Designing a nanobody against a bacterial MutS-like N-terminal domain

A site that mixes exposed hydrophobic side chains with polar groups poses a double problem: a binder must cover the greasy surface while replacing the hydrogen bonds that buried polar atoms once made with water. Here such a site lies on a bacterial DNA mismatch repair protein MutS-like N-terminal domain-containing protein. All structures and outcomes below are computed predictions, untested by experiment.

Target sequence: MIAKKLINRYKELKQQVPDCILVMQVGIFMQVMNDDAHTIAELTGLQLQMGGDVNQPVVVGGFPHSGLNKYVGLLVREGHSVAVALQDEQKERHIREIIRVEIQKL

Starting nanobody: QVQLQESGGGLVQAGGSLRLSCAASGGTFRIYVMAWFRQAPGKAREFAAGIDVGDGAPDYEDSVKGRFTISRDNAKNTMYLQMNSLKPEDTAVYYCAAATNASTWGPDDESIYDYWGKGTQVTVSS

Structure prediction before any mutation:
Amino acid sequence: MIAKKLINRYKELKQQVPDCILVMQVGIFMQVMNDDAHTIAELTGLQLQMGGDVNQPVVVGGFPHSGLNKYVGLLVREGHSVAVALQDEQKERHIREIIRVEIQKL
Amino acid sequence: QVQLQESGGGLVQAGGSLRLSCAASGGTFRIYVMAWFRQAPGKAREFAAGIDVGDGAPDYEDSVKGRFTISRDNAKNTMYLQMNSLKPEDTAVYYCAAATNASTWGPDDESIYDYWGKGTQVTVSS
């Protein structure tokens, strides 16, 4: 399963920012998973893919890294806080930016 | 429809250089990523290098990193692969590919590449 490391890291990082849409860099792409993937697909029409284990399926969506400002802007305008995880030279991924939106609080 | 045309393949001695080109034509405004894949005889096709069309950011497979340079001329809709320090192991058919969908498990996930060229042969003799 090529995606298992990425799925596990996404879940790990998401625990740090449970109130944010997490976008995670994989090479020249940005990934979103599960509920975050459904949220961005509803707003943008992104096509989604299914993966993961048969017993624990994962939905993935994505966009090119150059589209990051566009997609973050769309999410923020719709009231979603966003966390951005970037990869280093060793392809280890860490949250590098969090954009919080306070007006969606009720 | 997007059409992709590779050129620049050929025979070269080990240690030599080649430059591949991939010209894209047709409805290219929705291409997010272009990439080079290669297929050696009797092996599966594998990712070699990719480029984000929007900002030119490259990505490389580890075995070519430092020897190959991917680039793009936005005005010409043409992608290049500069291949230096070629080895016999680089012998393969090189394919240009374009992705209009970025919901991927990584750069080597072929399912996002909607358009493919016919390939160009690169042969590196020892």

Numbering is sequential along each chain and follows no antibody scheme. Target residues are labelled as such; all others belong to the nanobody, whose binding loops are CDR1, CDR2 and CDR3. Each round modifies the parent, the best design so far.

1. Ala57Leu in CDR2 accompanies Trp105Tyr in CDR3. Ala57 grazes target Ile28, while Trp105 lies against target Ala3, Ile7, Gly51, Val58 and Val60. Predicted binding is improved, and the pair is kept. Leu57 covers target Ile28 and His65, and Tyr105 hydrogen-bonds to target Gln49 and, through its backbone, Gln31. Asp55 also gains hydrogen bonds, although Ala102 loses packing. Either added hydrophobic cover or better polar pairing could explain the gain.

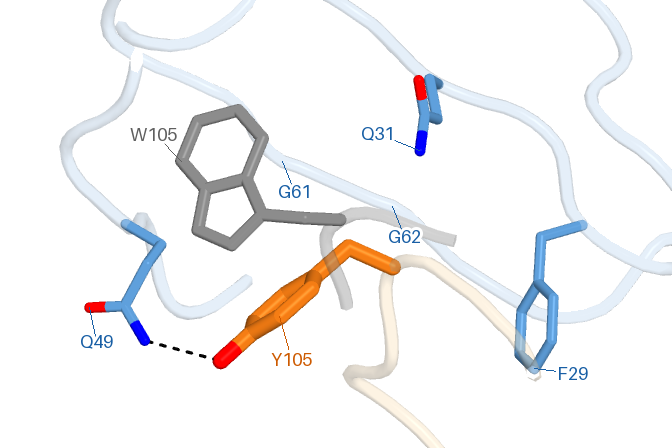
Trp105Tyr near target Phe29, Gln31 and Gln49, with the old side chain overlaid in gray, the new in orange and target residues in blue. Only one of the repeated predictions is pictured each time, with dashes for its possible hydrogen bonds; the text counts only contacts that most of the models share.

2. Asp52Phe and Asp55Glu alter CDR2 aspartates that hydrogen-bond to target His65 and Ser66, in a helix. The variant ranks far lower. No reliable binding geometry emerges, plausibly because phenylalanine cannot accept hydrogen bonds from the helix backbone as a carboxylate can.

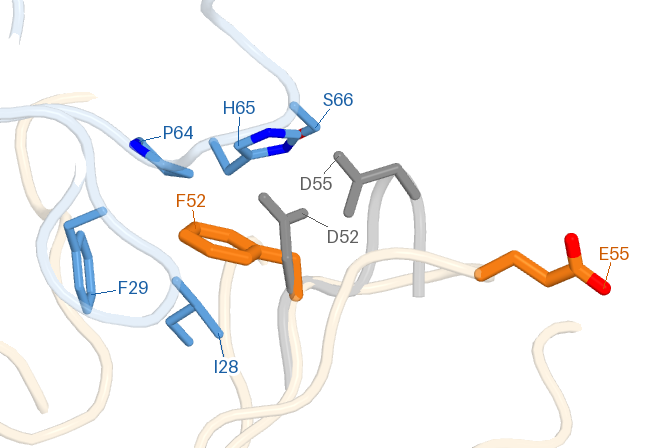
Asp52Phe and Asp55Glu, overlaid on the parent's pose, beside target Pro64, His65 and Ser66.

3. Thr104Phe and Pro107Val change CDR3, where Thr104 rests on target Phe29 and pairs backbones with target Gly62 and Phe63, and Pro107 covers target Ile28 and Phe29. The combination is expected to reduce affinity greatly. Phe104 still meets target Phe29 but loses the backbone pairing, and Val107 retains only target Ile28. Added bulk may hold the loop off the strand.

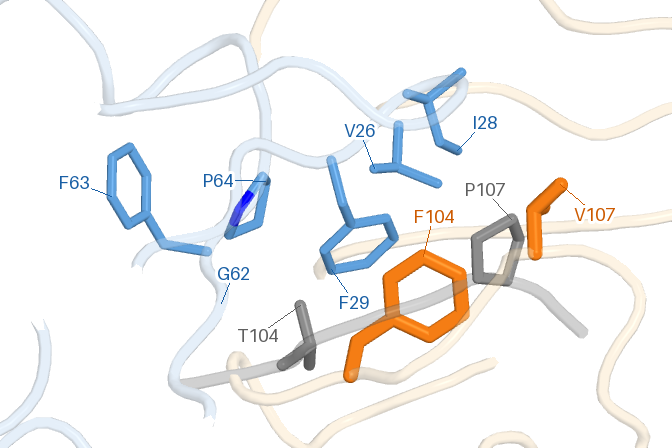
Thr104Phe and Pro107Val with target Ile28, Phe29, Gly62 and Phe63.

4. Thr104Ser and Tyr105Leu replace that same threonine and the tyrosine bonded to target Gln49. Predicted binding is sharply reduced. Ser104 loses the backbone bond to target Phe63, while Leu105 touches target Gln49 and Val60 without a side-chain hydrogen bond. Either polar loss could be responsible.

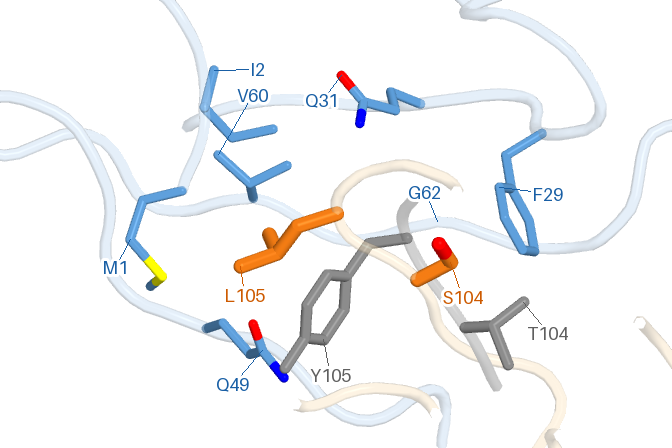
Thr104Ser and Tyr105Leu among target Phe29, Gln49, Val60 and Gly62.

5. Asp52Ala shortens the partner of target His65 and Ser66, and Asn101Leu changes a CDR3 residue that brushes target Gln47. The pair is predicted to be very damaging. The complex cannot be modelled confidently. Since alanine is small, the missing carboxylate seems a likelier cause than crowding at position 52.

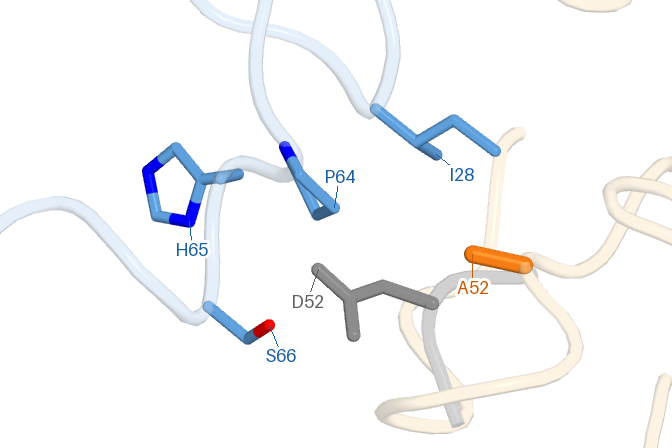
Asp52Ala facing target Pro64, His65 and Ser66.

6. Gly106Pro and Pro107Leu alter CDR3 where Gly106 skims target Phe29 and Pro107 sits against target Ile28 and Phe29. This design ranks much lower. Its placement is uncertain; proline may forbid a backbone shape that glycine allows, or leucine may be too large.

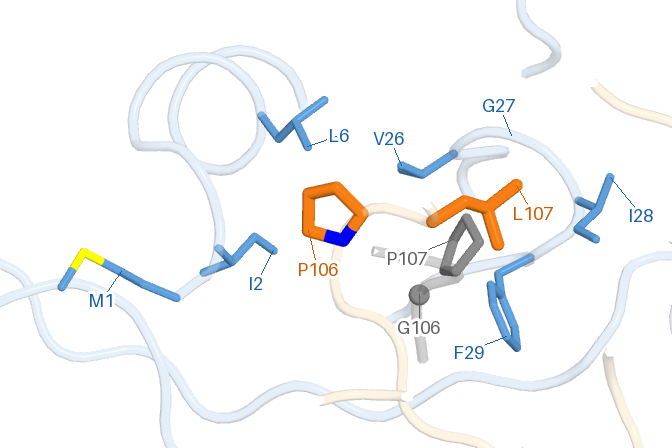
Gly106Pro and Pro107Leu near target Met1, Ile28 and Phe29.

7. Leu57Ile, Gly106Asn and Asp109Ser come together. Leu57 covers target Ile28 and His65, while Gly106 and Asp109 lightly touch target Phe29 and Met1, respectively. A large reduction in affinity is expected. Ile57 only grazes the leucine's partners, Asn106 brushes target Met1, and Ser109 has no lasting contact. Branching nearer the backbone may spoil packing at 57, though losing glycine could matter too.

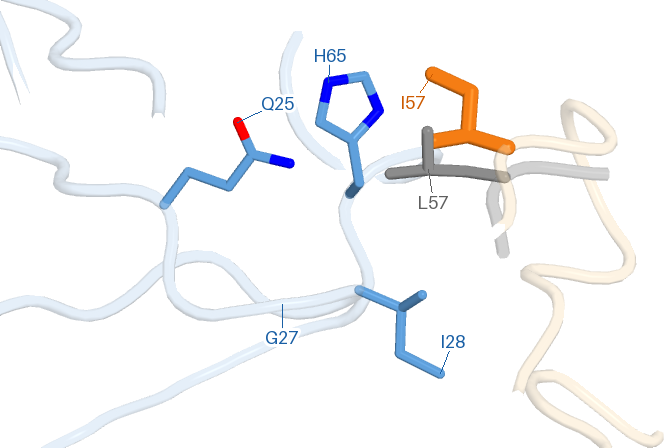
Leu57Ile beside target Ile28 and His65.

8. Asn101Ile, Tyr105Thr and Pro107Tyr replace CDR3 residues that respectively graze target Gln47, bond to target Gln31 and Gln49, and cover target Ile28 and Phe29. Predicted binding is greatly reduced. Ile101 makes no steady contact, Thr105 keeps target Gln49 but loses Gln31, and Tyr107 scarcely reaches target Phe29. The loop probably seats less well.

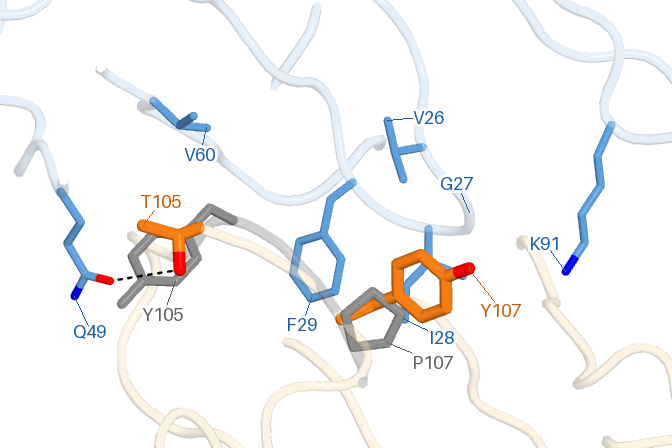
Tyr105Thr and Pro107Tyr with target Ile28, Phe29 and Gln49.

9. Pro58Thr changes a CDR2 residue in faint contact with target Ile28, and Ala99Leu a CDR3 residue with no steady partner. The pair is predicted to be advantageous and enters the parent. Thr58 remains peripheral, whereas Leu99 reaches target Phe29. Burying more of that ring is the likely benefit, although neither substitution is tested alone.

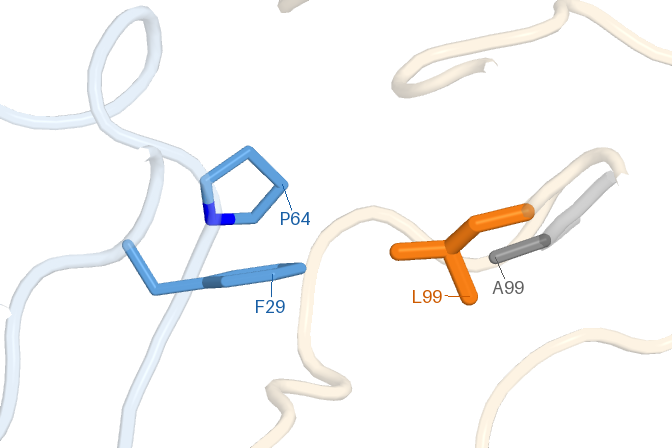
Ala99Leu next to target Phe29 and Pro64.

10. Asp52Tyr, Ala102Pro and Gly106Leu are combined. Asp52 bonds to target His65 and Ser66; Ala102 skims target Phe63, Pro64 and Tyr71; Gly106 brushes target Phe29 and Gln31. The variant ranks far below the parent. It has no dependable pose, so lost helix bonds and a distorted CDR3 both remain possible causes.

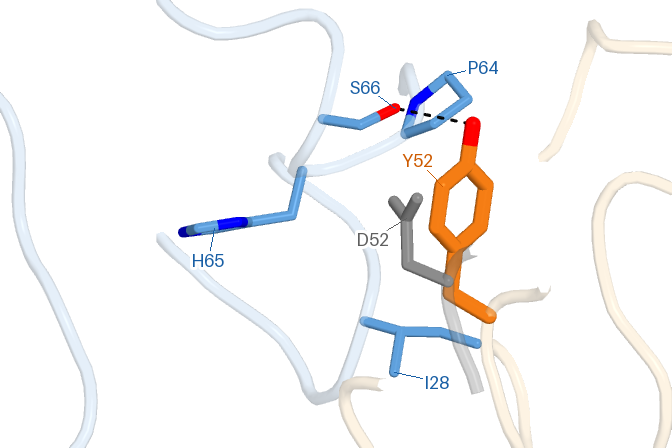
Asp52Tyr near target Ile28, His65 and Ser66.

11. Gly50Ser and Gly54Lys in CDR2 join Ser103Asp in CDR3. The glycines graze target Ile28 and Ser66, respectively, and Ser103 grazes target Leu46, Gln47, Gly62 and Tyr71. Predicted binding is reduced. Ser50 and Lys54 tighten their contacts, and Asp103 meets target Leu46 and hydrogen-bonds to target Tyr71. However, Asp52 loses its bond to the target His65 backbone, which may outweigh these gains.

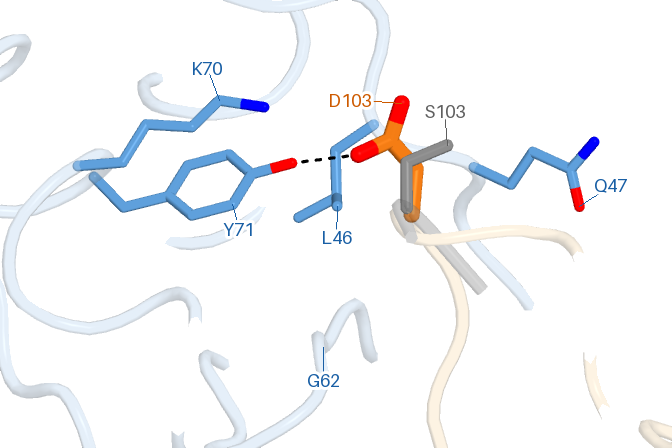
Ser103Asp among target Leu46, Gln47 and Tyr71.

12. Gly50Val and Gly106Asn add side chains where the first glycine skims target Ile28 and the second target Phe29 and Gln31. Together they are expected to reduce affinity severely. Val50 presses on target Ile28 and Asn106 grazes target Met1 and Phe29, but binder Asp59, Tyr60 and Lys65 lose contacts with target Gly27, Lys91 and Glu89. Filling these spaces may shift the nanobody.

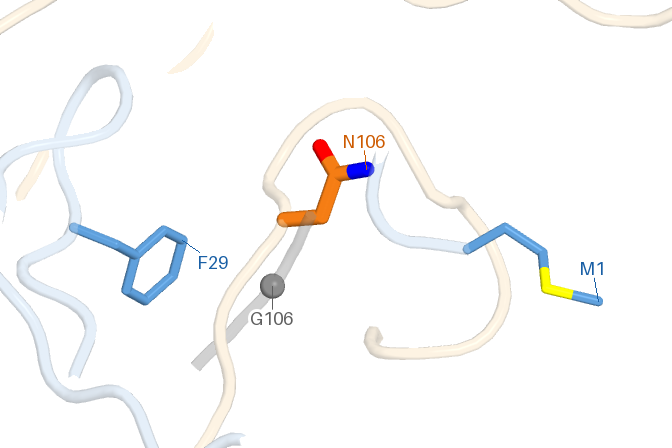
Gly106Asn beside target Met1 and Phe29.

13. Gly50Tyr and Asp52Leu replace the glycine near target Ile28 and the aspartate bonded to the target helix. The result ranks much lower. No convincing complex is found. Leucine resembles aspartate in shape but lacks its hydrogen bonding, and tyrosine may add crowding.

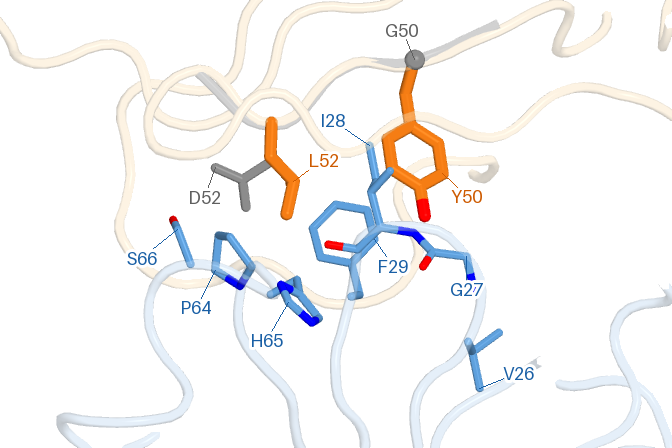
Gly50Tyr and Asp52Leu, overlaid on the parent's pose, near target Ile28, His65 and Ser66.

14. Asp52Phe again changes the partner of target His65 and Ser66, now with Ile112Phe, at a CDR3 residue resting on target Phe29. This is predicted to be highly damaging. The binding geometry is unresolved, as in round 2, which casts suspicion on the shared Asp52Phe.

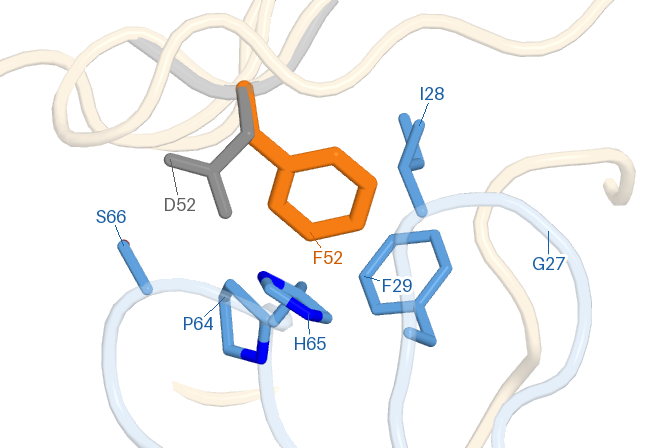
Asp52Phe, overlaid on the parent's pose, with target Pro64, His65 and Ser66.

15. Ala102Ser, Thr104Ala and Pro107Ala revise CDR3. In the current parent, Ala102 and Thr104 only brush the surface around target Phe63 and Pro64, and Pro107 has no stable contact. The set is expected to enhance affinity and is carried forward. Ala104 lies on target Phe29 and pairs backbones with target Gly62 and Phe63, Ala107 covers target Ile28 and Phe29, and Ser102 touches only lightly. Tyr32 also gains packing against target Pro64. Smaller side chains at 104 and 107 may let the loop settle closer.

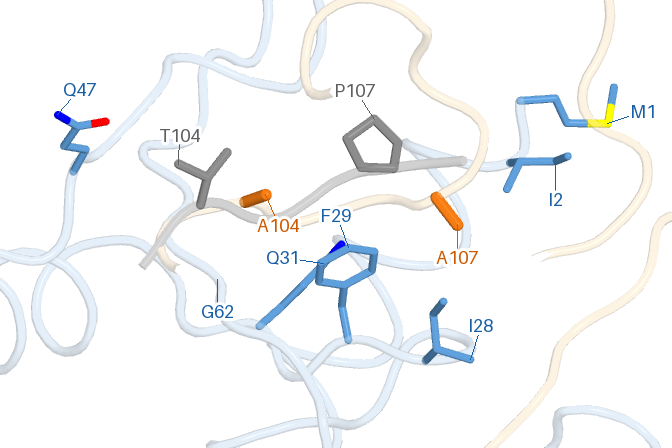
Thr104Ala and Pro107Ala with target Ile28, Phe29 and Gly62.

16. Gly50Thr, Ile51Leu and Asp55Glu modify CDR2, where Gly50 and Ile51 graze target Ile28 and Asp55 bonds to target His65 and the Ser66 backbone. Predicted binding is strongly reduced. Thr50 packs against target Ile28 while Ala107 loses that contact, and Leu51 stays marginal. Glu55 keeps the histidine bond but loses the backbone one. Crowding at 50 or excess length at 55 could be the cause.

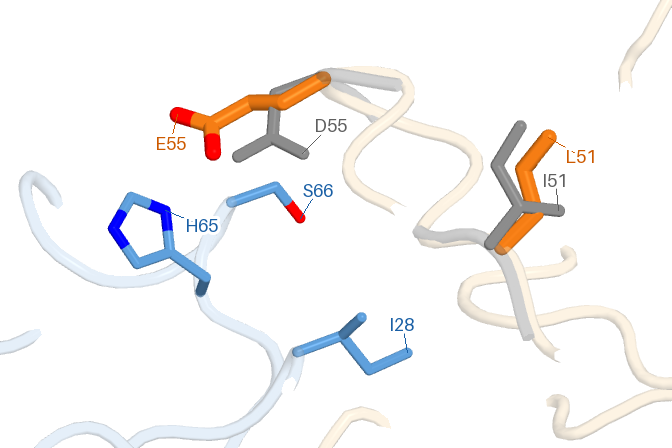
Ile51Leu and Asp55Glu near target Ile28, His65 and Ser66.

17. Asp52Glu lengthens the carboxylate bonded to target His65 and Ser66, and Thr58Glu changes a residue skimming target Ile28. The variant ranks lower, so the parent stands. Glu52 still bonds to target Ser66 but loses the bond to the target His65 backbone, while Glu58 stays peripheral. The charge appears to preserve a pose, with aspartate's shorter reach fitting better.

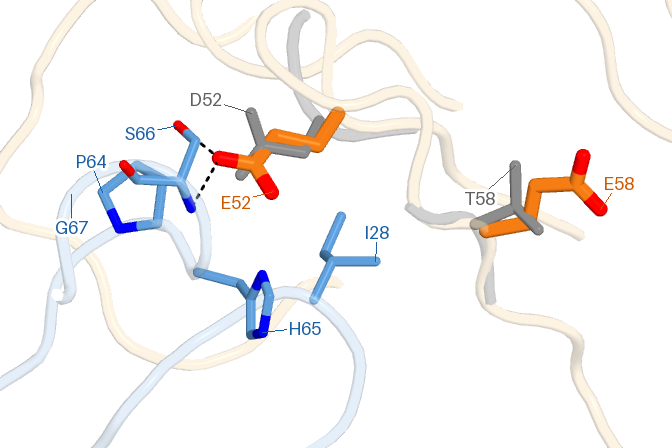
Asp52Glu and Thr58Glu beside target Ile28, His65 and Ser66.

The best design comes from round 15 and carries Ala57Leu, Pro58Thr, Ala99Leu, Ala102Ser, Thr104Ala, Trp105Tyr and Pro107Ala. It ranks far higher than the start, with a confidently predicted interface.

Final nanobody: QVQLQESGGGLVQAGGSLRLSCAASGGTFRIYVMAWFRQAPGKAREFAAGIDVGDGLTDYEDSVKGRFTISRDNAKNTMYLQMNSLKPEDTAVYYCAALTNSSAYGADDESIYDYWGKGTQVTVSS

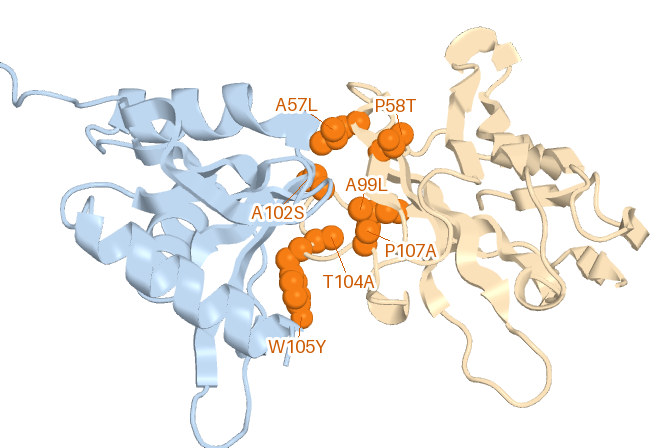
The final complex, with the target pale blue, the nanobody pale orange and the substituted side chains as orange spheres.

The predictions favor a close aliphatic cover over target Ile28 and Phe29, supplied by Val33, Leu57, Leu99, Ala104, Ala107 and Ile112. Size should match the space: leucine where there is a gap to span, and alanine where CDR3 runs close to the target and pairs with its strand at Gly62 and Phe63.

Around this patch they favor precise polar partners: short carboxylates at 52 and 55 for target His65 and Ser66, and tyrosine at 105 against target Gln31, Gln49 and Val60. They disfavor removing the carboxylate at 52, placing bulk at 104 or 107, and replacing Gly50 or Gly106, although each pattern is inferred from combined substitutions. In these models, an added side-chain contact does not appear to repay a lost hydrogen bond to the target's backbone.